# Packing two helices around a lone tryptophan: a minibinder against a DUF2605 domain

The most distinctive feature of this site is a tryptophan, the only one in the target, set among phenylalanines and leucines on a helical surface. The target is a DUF2605 domain-containing protein from the Terrabacteria group, and the sequence shown may be just one domain of it. The binder is an 84-residue minibinder. The structures and the effects on binding are all computed, not measured: reasonable guesses, presumably, but guesses.

Target sequence: MGDSSSPTPELLQSVLEILLEDFEYWFARSRELLQNDIVSFISDQEQCDLLNPINQAQAELSRSKMLFTATGKQVGIN

Starting binder sequence: LIEALVRIARKLRKAVRRAVERGRGDEAFEILLDILLIILYKAMMYREVMKELYGDEEAEEEIEEIKEEIEEVEEIKEEVRRAR

Computed backbone of the complex, before any changes:
Amino acid sequence: MGDSSSPTPELLQSVLEILLEDFEYWFARSRELLQNDIVSFISDQEQCDLLNPINQAQAELSRSKMLFTATGKQVGIN
Amino acid sequence: LIEALVRIARKLRKAVRRAVERGRGDEAFEILLDILLIILYKAMMYREVMKELYGDEEAEEEIEEIKEEIEEVEEIKEEVRRAR
Repeated sequence: MGDSSSPTPELLQSVLEILLEDFEYWFARSRELLQNDIVSFISDQEQCDLLNPINQAQAELSRSKMLFTATGKQVGIN
Repeated sequence: LIEALVRIARKLRKAVRRAVERGRGDEAFEILLDILLIILYKAMMYREVMKELYGDEEAEEEIEEIKEEIEEVEEIKEEVRRAR
């Protein structure tokens, strides 16, 4: 039987899941802070300039989660 | 993914710097910058782990970029604190 000394796919998958959830949490927190506390004293342009990167990050994280789920589904079938 | 998040964090830092330069020095911006630091530190630590586990040479350049962004964010935080 083949022993593997390299990191297992399951360990790597778990690390990526934690990291993705962590990034999602902090960008969501940033959005809440912007909308609840910052928007009242900045211009509409400044609001867009702050909100656009946050929206882009959440979109990237959603795309990565879809790819991660597809990869994990493939591994999980085993 | 990490490369994209670092680029996005850079855009967010620049937007905050512009707001601070317009005199928007509020505690809410300081908290936002703290969140940005947490994001950048996590990205850097992930890249350091990937470099050590897999010898990813590209990670070294990204680690340096993230360190530079962390320094820039910390500078903005000090400006916000002084303005308060």

The tryptophan is the target's W26. In the starting model, the binder's helix 2 covers it with I35, I38 and I39, while Y46 continues along the same helix to the target's L16 and L19. Helix 1 lies across a second greasy patch, where the binder's L5, I8 and L12 meet the target's F23, L50, P53, I54, A57 and L61. Acidic target residues punctuate the surface, and basic binder residues answer them: K42 pairs with D22, R18 with D49, and both R22 and R24 with E46. This design is the first reference.

## 1. L12F and Y46M

The binder is changed by L12F in helix 1 and Y46M in helix 2. What follows for predicted binding is no net effect, so the reference stays. F12 keeps L12's contacts with the target's L50 and I54. M46 still reaches L16 and L19 and adds L20 and F23, while the binder's L1, I2 and L5 each give up a contact. Both new side chains are large and nonpolar, which probably explains why these greasy surfaces accept them.

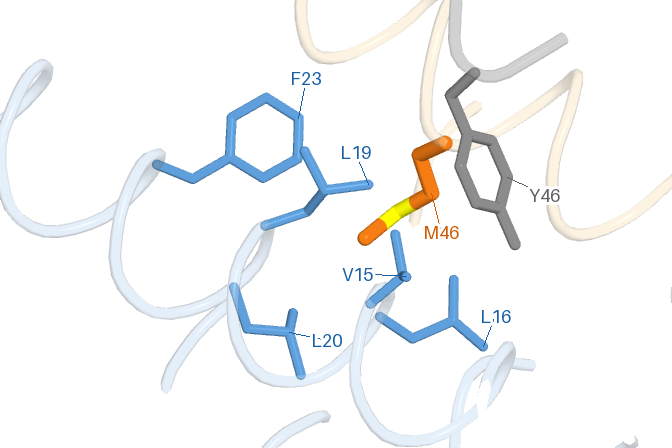
Close-up of Y46M, with the old side chain in gray, the new one in orange and the target's V15, L16, L19, L20 and F23 in blue. The close-ups each come from a single predicted structure, whose polar contacts are dashed; the text goes by what most predictions agree on, which may be fewer bonds.

## 2. A4G

The A4G mutant, modelled in complex with the target, is seemingly no different as a binder, and the reference is kept. Residue 4 lies near the start of helix 1, where A4 rests against the target's E60. Glycine has no side chain and hardly meets E60 at all. The likely reading is that alanine's single methyl group contributes little here.

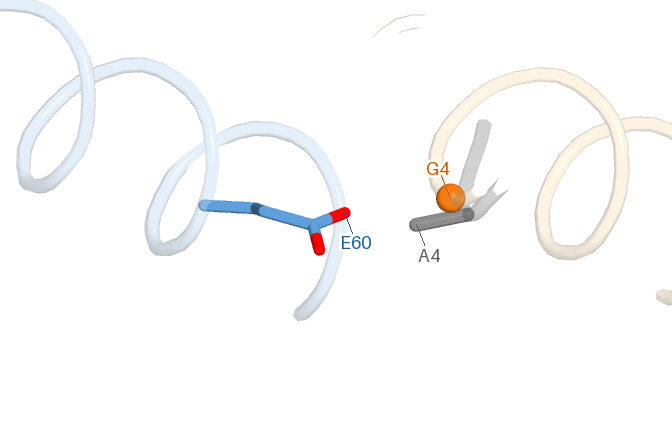
Close-up of A4G beside the target's E60.

## 3. I8M and R24Y

Benchmarked against the reference, the mutant carrying I8M and R24Y is predicted to rank equally for binding, and the reference does not change. In helix 1, M8 keeps all of I8's contacts, with the target's P53, Q56 and A57. In the loop between the helices, R24 makes a salt bridge with E46, a side-chain hydrogen bond to the backbone of F41, and a contact with I42. Y24 retains only I42. Tyrosine has no positive charge to offer E46, yet the pair together shows no predicted cost.

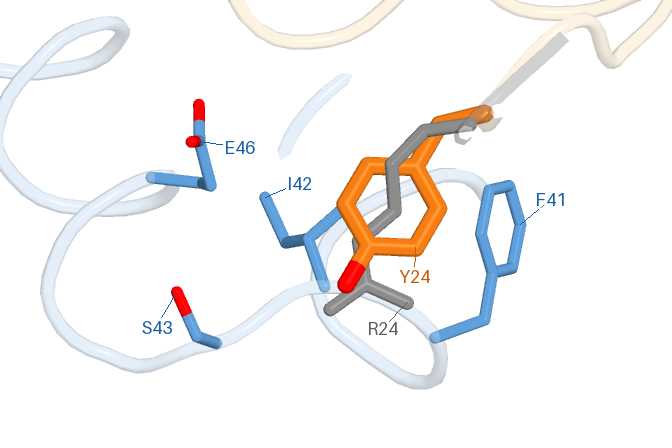
Close-up of R24Y with the target's F41, I42, S43 and E46.

## 4. L1F and I8M

Two changes are made to the binder: L1F at its first residue, and I8M in helix 1. The predicted outcome for binding is an improvement, and this mutant becomes the reference. L1 touches the target's L20 and S64, whereas F1 meets F23, F27, E60 and L61. M8 trades Q56 and A57 for F27 and I54 while holding P53. The modelled pose also shifts, and I2 and L5 lose contacts. More nonpolar contact with the target's phenylalanines may help, but the two mutations arrive together and neither can be credited alone.

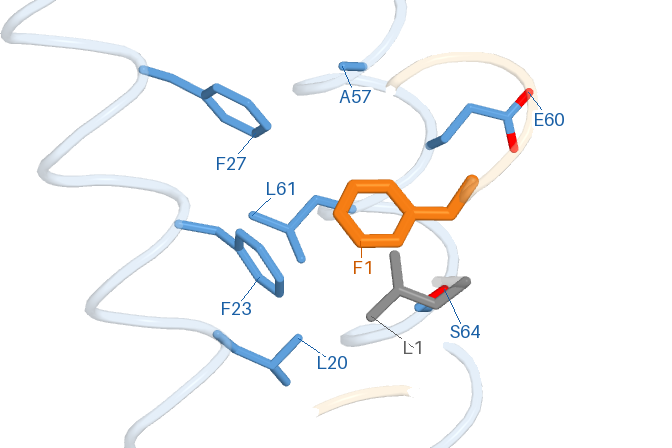
Close-up of L1F with the target's L20, F23, F27, A57, E60, L61 and S64.

## 5. R24K

Per the model, R24K probably does not alter affinity for the target, and the reference stands. In the current pose this loop residue touches only F41 of the target, and lysine makes the same contact. Both side chains are long and positively charged, so a neutral result is unsurprising.

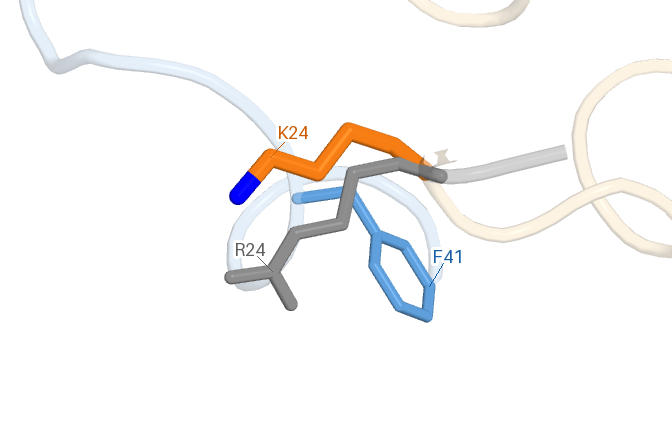
Close-up of R24K beside the target's F41.

## 6. M8V and L53W

The affinity of the mutant with M8V and L53W is estimated to be far lower than that of the reference, which is retained. In the reference, M8 in helix 1 meets the target's F27, P53 and I54, and L53, far along helix 2, meets P9 and L12. The model gives no trustworthy placement for the mutant, so there are no new contacts to compare. Valine is shorter than methionine and tryptophan much bulkier than leucine. Either change could be disruptive, and nothing here separates them.

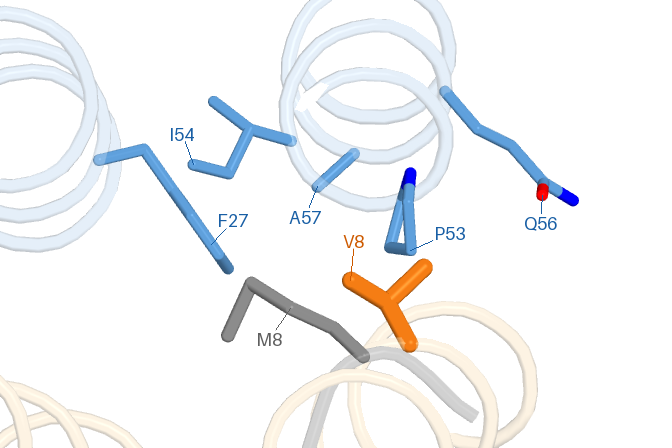
Close-up of M8V with the target's F27, P53, I54, Q56 and A57.

## 7. I39E

The binder is changed by I39E, in the middle of helix 2. What follows for predicted binding is impairment, and the mutation is not carried forward. I39 sits among the target's F23, W26 and F27. E39 still touches W26 and F27 but loses F23, and the binder's L5, A43 and Y46 each drop a contact with a target phenylalanine as well. The probable reason is charge: a carboxylate is poorly suited to an aromatic, nonpolar surface.

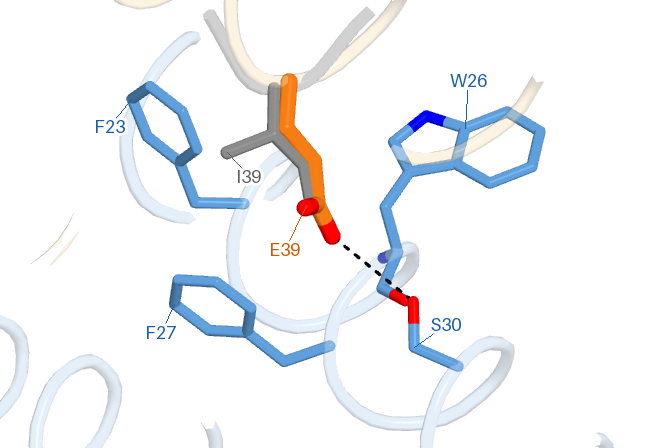
Close-up of I39E with the target's F23, W26, F27 and S30.

## 8. F1Y and M8L

The mutant with F1Y and M8L, modelled in complex with the target, is seemingly a far weaker binder, so the reference remains. F1 touches the target's F23, F27, E60 and L61, and M8 touches F27, P53 and I54. Again the model cannot place the mutant with any confidence, and the contacts cannot explain the drop. On paper both swaps are modest, tyrosine adding a hydroxyl and leucine replacing one nonpolar side chain with another, so the size of the predicted loss is a caution about this end of helix 1 and not a lesson about either residue.

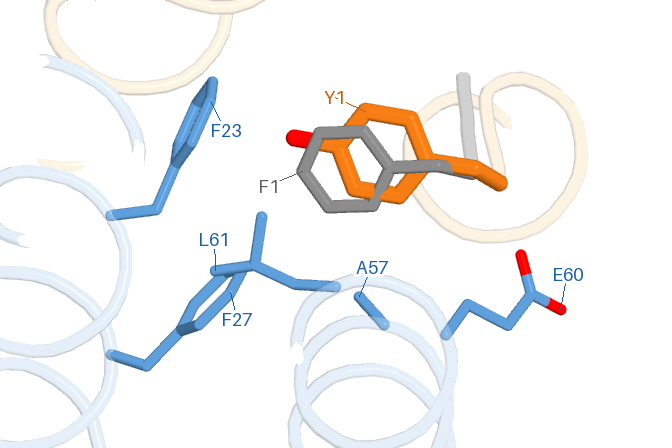
Close-up of F1Y with the target's F23, F27, A57, E60 and L61.

## 9. L12I

Benchmarked against the reference, the L12I mutant is predicted to rank equally for binding, and the reference is unchanged. L12 faces the target's L50 from helix 1. I12 keeps that contact and adds I54. Leucine and isoleucine are similar in size and equally nonpolar, which fits the neutral result.

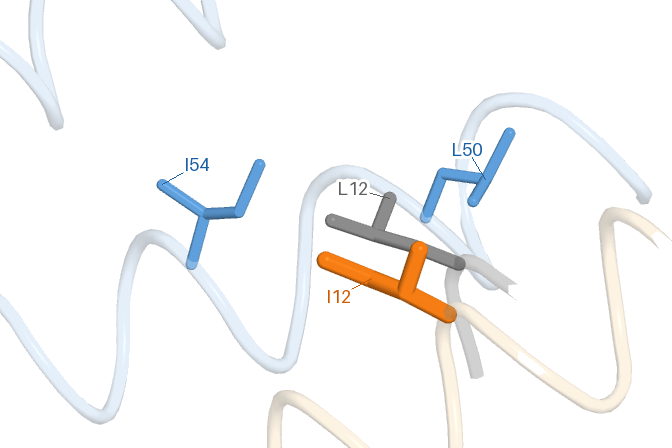
Close-up of L12I with the target's L50 and I54.

## 10. I38V and K42Y

Two changes are made to the binder's helix 2: I38V and K42Y. The predicted outcome for binding is a decline, and neither is kept. V38 still touches the target's W26, as I38 does. Y42 holds K42's neighbors, L19, D22, F23 and W26, but the salt bridge with D22 becomes a hydrogen bond. Losing the positive charge opposite an aspartate is a plausible cause, though the smaller side chain at 38 could also contribute.

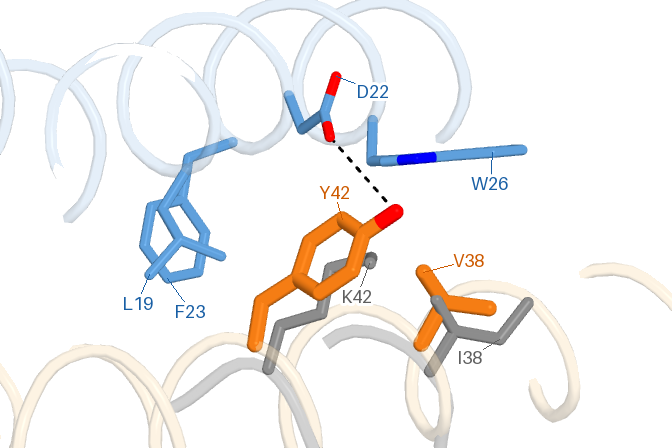
Close-up of K42Y and I38V with the target's L19, D22, F23 and W26.

## 11. F1H and F29N

Per the model, F1H and F29N together probably lower affinity for the target, and the reference holds. H1 only grazes E60 and S64, giving up F23, F27 and L61. At the start of helix 2, F29 covers the target's I38, F41 and I42, while N29 has no lasting contact. A new salt bridge between the binder's R7 and E60 does not make up the difference. Both mutations put polar groups where nonpolar ones had been, the likely problem, but their shares cannot be told apart.

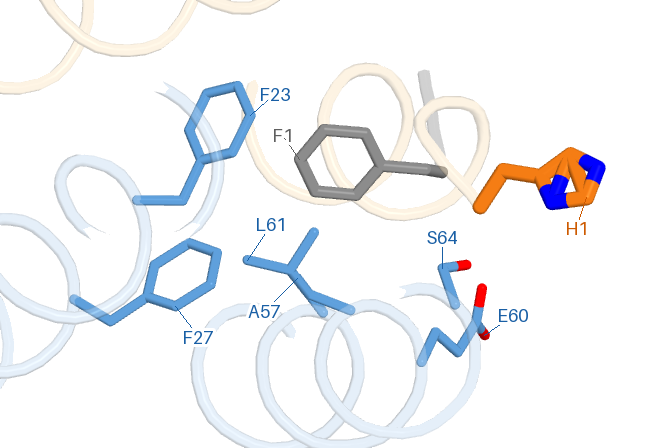
Close-up of F1H with the target's F23, F27, A57, E60, L61 and S64.

## 12. R22T and I31A

The affinity of the mutant with R22T and I31A is estimated to be close to that of the reference, which stays in place. R22, in helix 1, forms a salt bridge with the target's E46, and T22 makes no stable contact. I31, in helix 2, rests on L33, and A31 scarcely reaches it. Two contacts fade at no predicted cost, which suggests that both lie where the interface is forgiving.

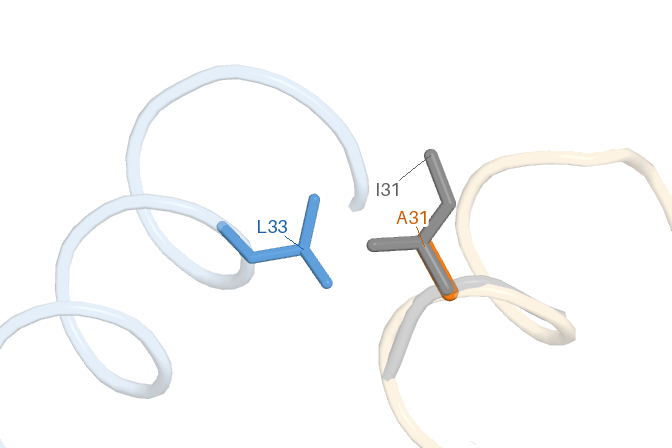
Close-up of I31A beside the target's L33.

## 13. F1L

The binder is changed by F1L, which restores the original leucine while M8 stays. What follows for predicted binding is enhancement, and this mutant is the new reference. L1 keeps the target's F23, E60 and L61, gives up F27, and gains a backbone-to-backbone hydrogen bond with G76. Elsewhere M8 picks up A57 and L12 picks up I54. The smaller nonpolar side chain apparently suffices here. It also follows that phenylalanine was not needed for the earlier gain: the reference now differs from the starting design only by I8M.

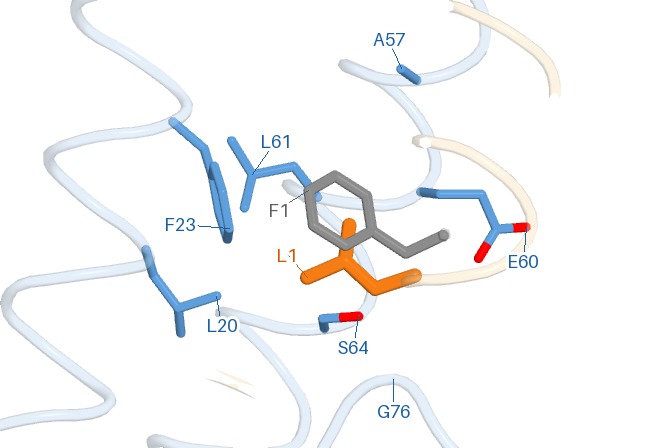
Close-up of F1L with the target's L20, F23, A57, E60, L61, S64 and G76.

## 14. A19I

The A19I mutant, modelled in complex with the target, is seemingly a stronger binder, and it becomes the reference. A19 sits in the later part of helix 1 without a settled contact to the target. I19 reaches I42, E46 and L50, and L12 gains P53. The likely reason is simple: a larger nonpolar side chain covers nonpolar target surface that alanine leaves untouched.

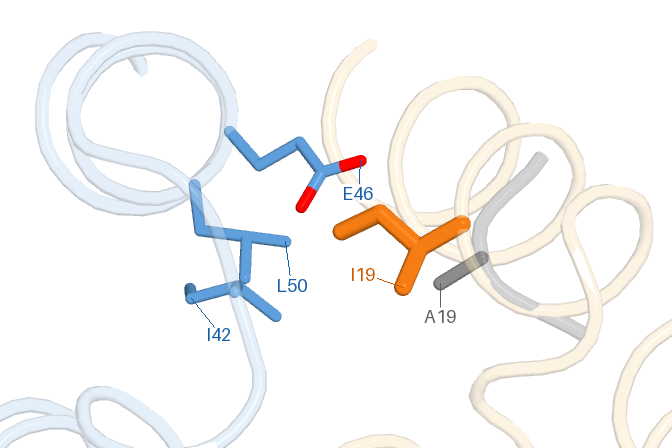
Close-up of A19I with the target's I42, E46 and L50.

## 15. L32V

Benchmarked against the reference, the L32V mutant is predicted to rank lower for binding, so the mutation is dropped. L32, in helix 2, touches the target's S30 and L33, and V32 keeps only L33. I35 takes up S30, but L12 lets go of P53. Valine is the smaller side chain, and lost reach probably accounts for the decline.

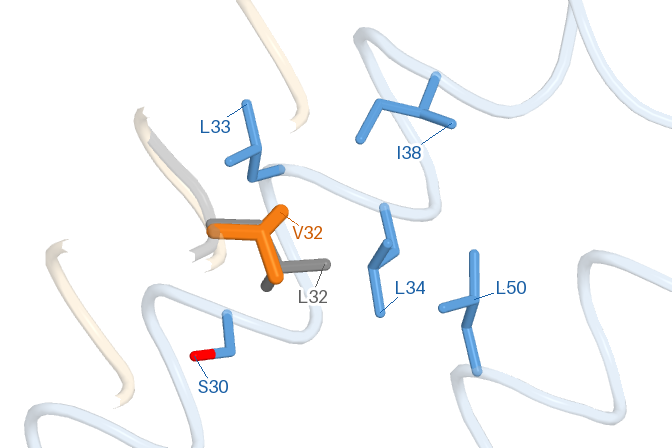
Close-up of L32V with the target's S30, L33, L34, I38 and L50.

## 16. Y46I

A change is made to the binder: Y46I, in helix 2. The predicted outcome for binding is a decline, and the reference remains. Y46 spans the target's L16, L19, L20 and F23. I46 loses L20, and nearby K42 and A43 give up contacts too, despite new backbone hydrogen bonds from L1 and I2 to the target's I77. Reach seems to matter more than the aromatic ring, since the longer methionine tried here earlier, alongside L12F, kept all four target residues and cost nothing in the prediction.

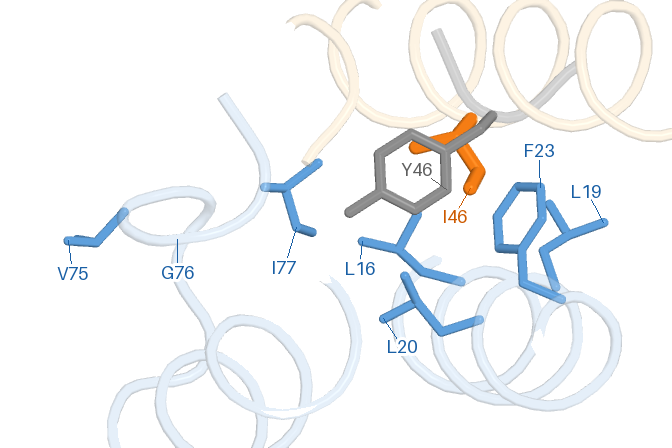
Close-up of Y46I with the target's L16, L19, L20, F23, V75, G76 and I77.

## 17. D26W and I38Y

Per the model, D26W and I38Y together probably lower affinity for the target by a large margin, and the reference is kept. The binder's W26, in the loop, touches the target's F41 just as D26 does. Y38 holds the target's own W26 and adds a hydrogen bond to D22, but K42 loses its contact with D22. The bulk of two large aromatic side chains may be hard to accommodate, though the listed contacts do not account for so large a drop.

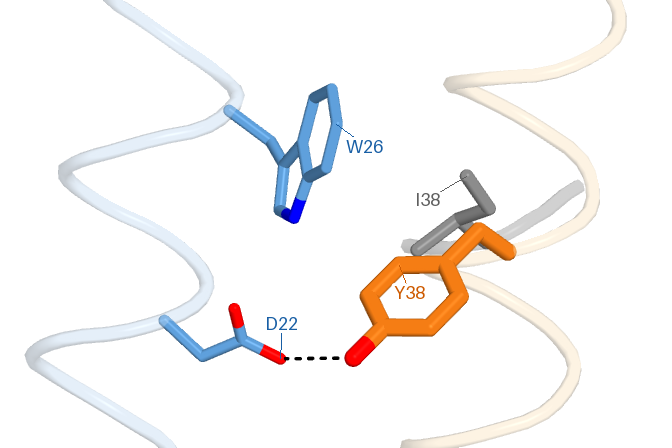
Close-up of I38Y with the target's D22 and W26.

## 18. L5I and R24K

The affinity of the mutant with L5I and R24K is estimated to be higher than that of the reference, and it takes over that role. In helix 1, I5 keeps L5's contacts with the target's F23 and F27. In the loop, R24's side-chain hydrogen bond to the backbone of F41 gives way to a salt bridge between K24 and E46. That new charge pairing may help, but R24K alone was neutral on an earlier reference, so the source of the gain stays open.

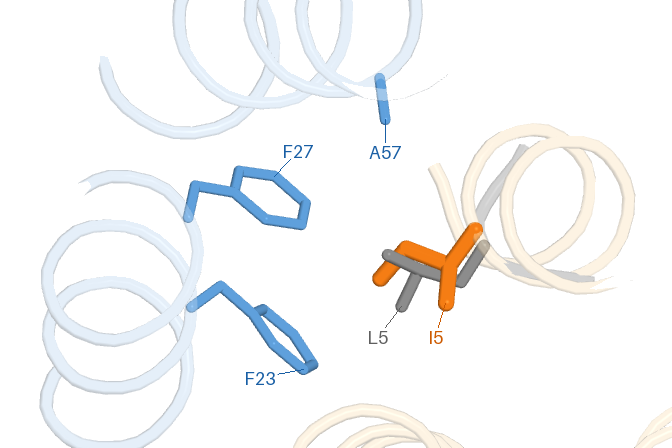
Close-up of L5I with the target's F23, F27 and A57.

## 19. I31E

The binder is changed by I31E, in helix 2. What follows for predicted binding is no net effect, and the reference stands. E31 still touches the target's L33, although L12 loses P53. Alanine was also neutral here, in company with R22T, so this position seems to demand neither size nor a nonpolar character.

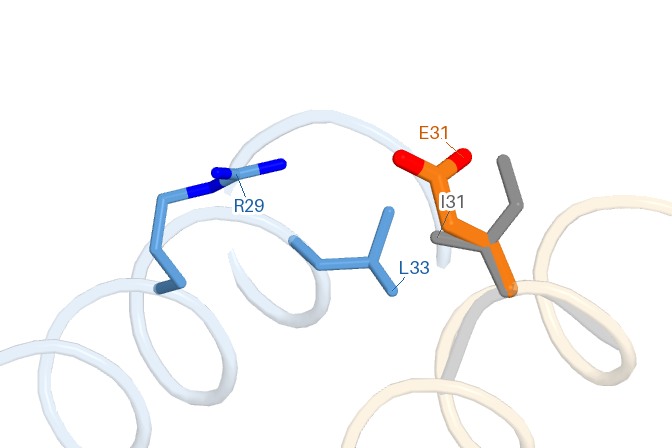
Close-up of I31E with the target's R29 and L33.

The overall best is therefore the mutant from trial 18, which differs from the starting design by L5I, I8M, A19I and R24K. It is predicted to bind far better than the start, and its modelled interface is confident.

Final binder sequence: LIEAIVRMARKLRKAVRRIVERGKGDEAFEILLDILLIILYKAMMYREVMKELYGDEEAEEEIEEIKEEIEEVEEIKEEVRRAR

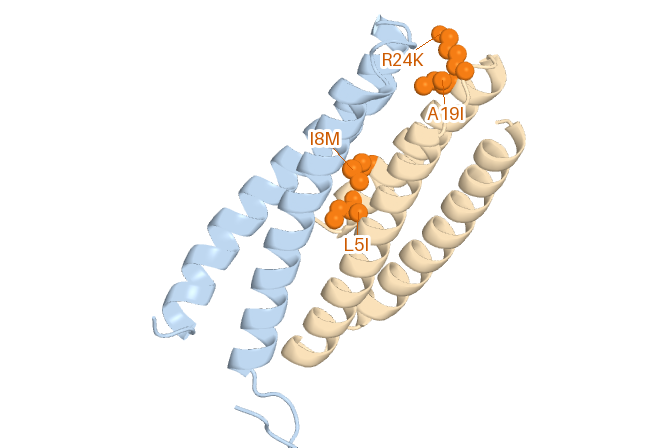
The whole final complex, with the target in pale blue, the binder in pale orange and the side chains that differ from the start as orange spheres.

## What this target wants from a binder

The predictions favor a continuous nonpolar face on both helices. On helix 2, the binder's I39 should stay nonpolar against the target's F23, W26 and F27, and L32 does better than valine beside S30 and L33. Position 46 wants a side chain long enough to span L16 to F23: tyrosine serves, methionine appears to, and isoleucine falls short.

On helix 1, isoleucine at 19 is favored over alanine, and methionine at 8 over the original isoleucine. Leucine at 1 is favored over phenylalanine. Position 12 accepts leucine or isoleucine, and apparently phenylalanine, while position 5 keeps its contacts with either leucine or isoleucine.

Charge belongs at the edges. Lysine at 42 suits the target's D22, and a basic residue at 24 can pair with E46, though no single salt bridge to E46 looks essential. Positions 4 and 31 tolerate change.

The predictions advise against a negative charge near W26 and, with less certainty because the mutations came in pairs, against polar replacements at 1 and 29, tyrosine at 38 or 42, tryptophan at 26 or 53, and valine or leucine at 8.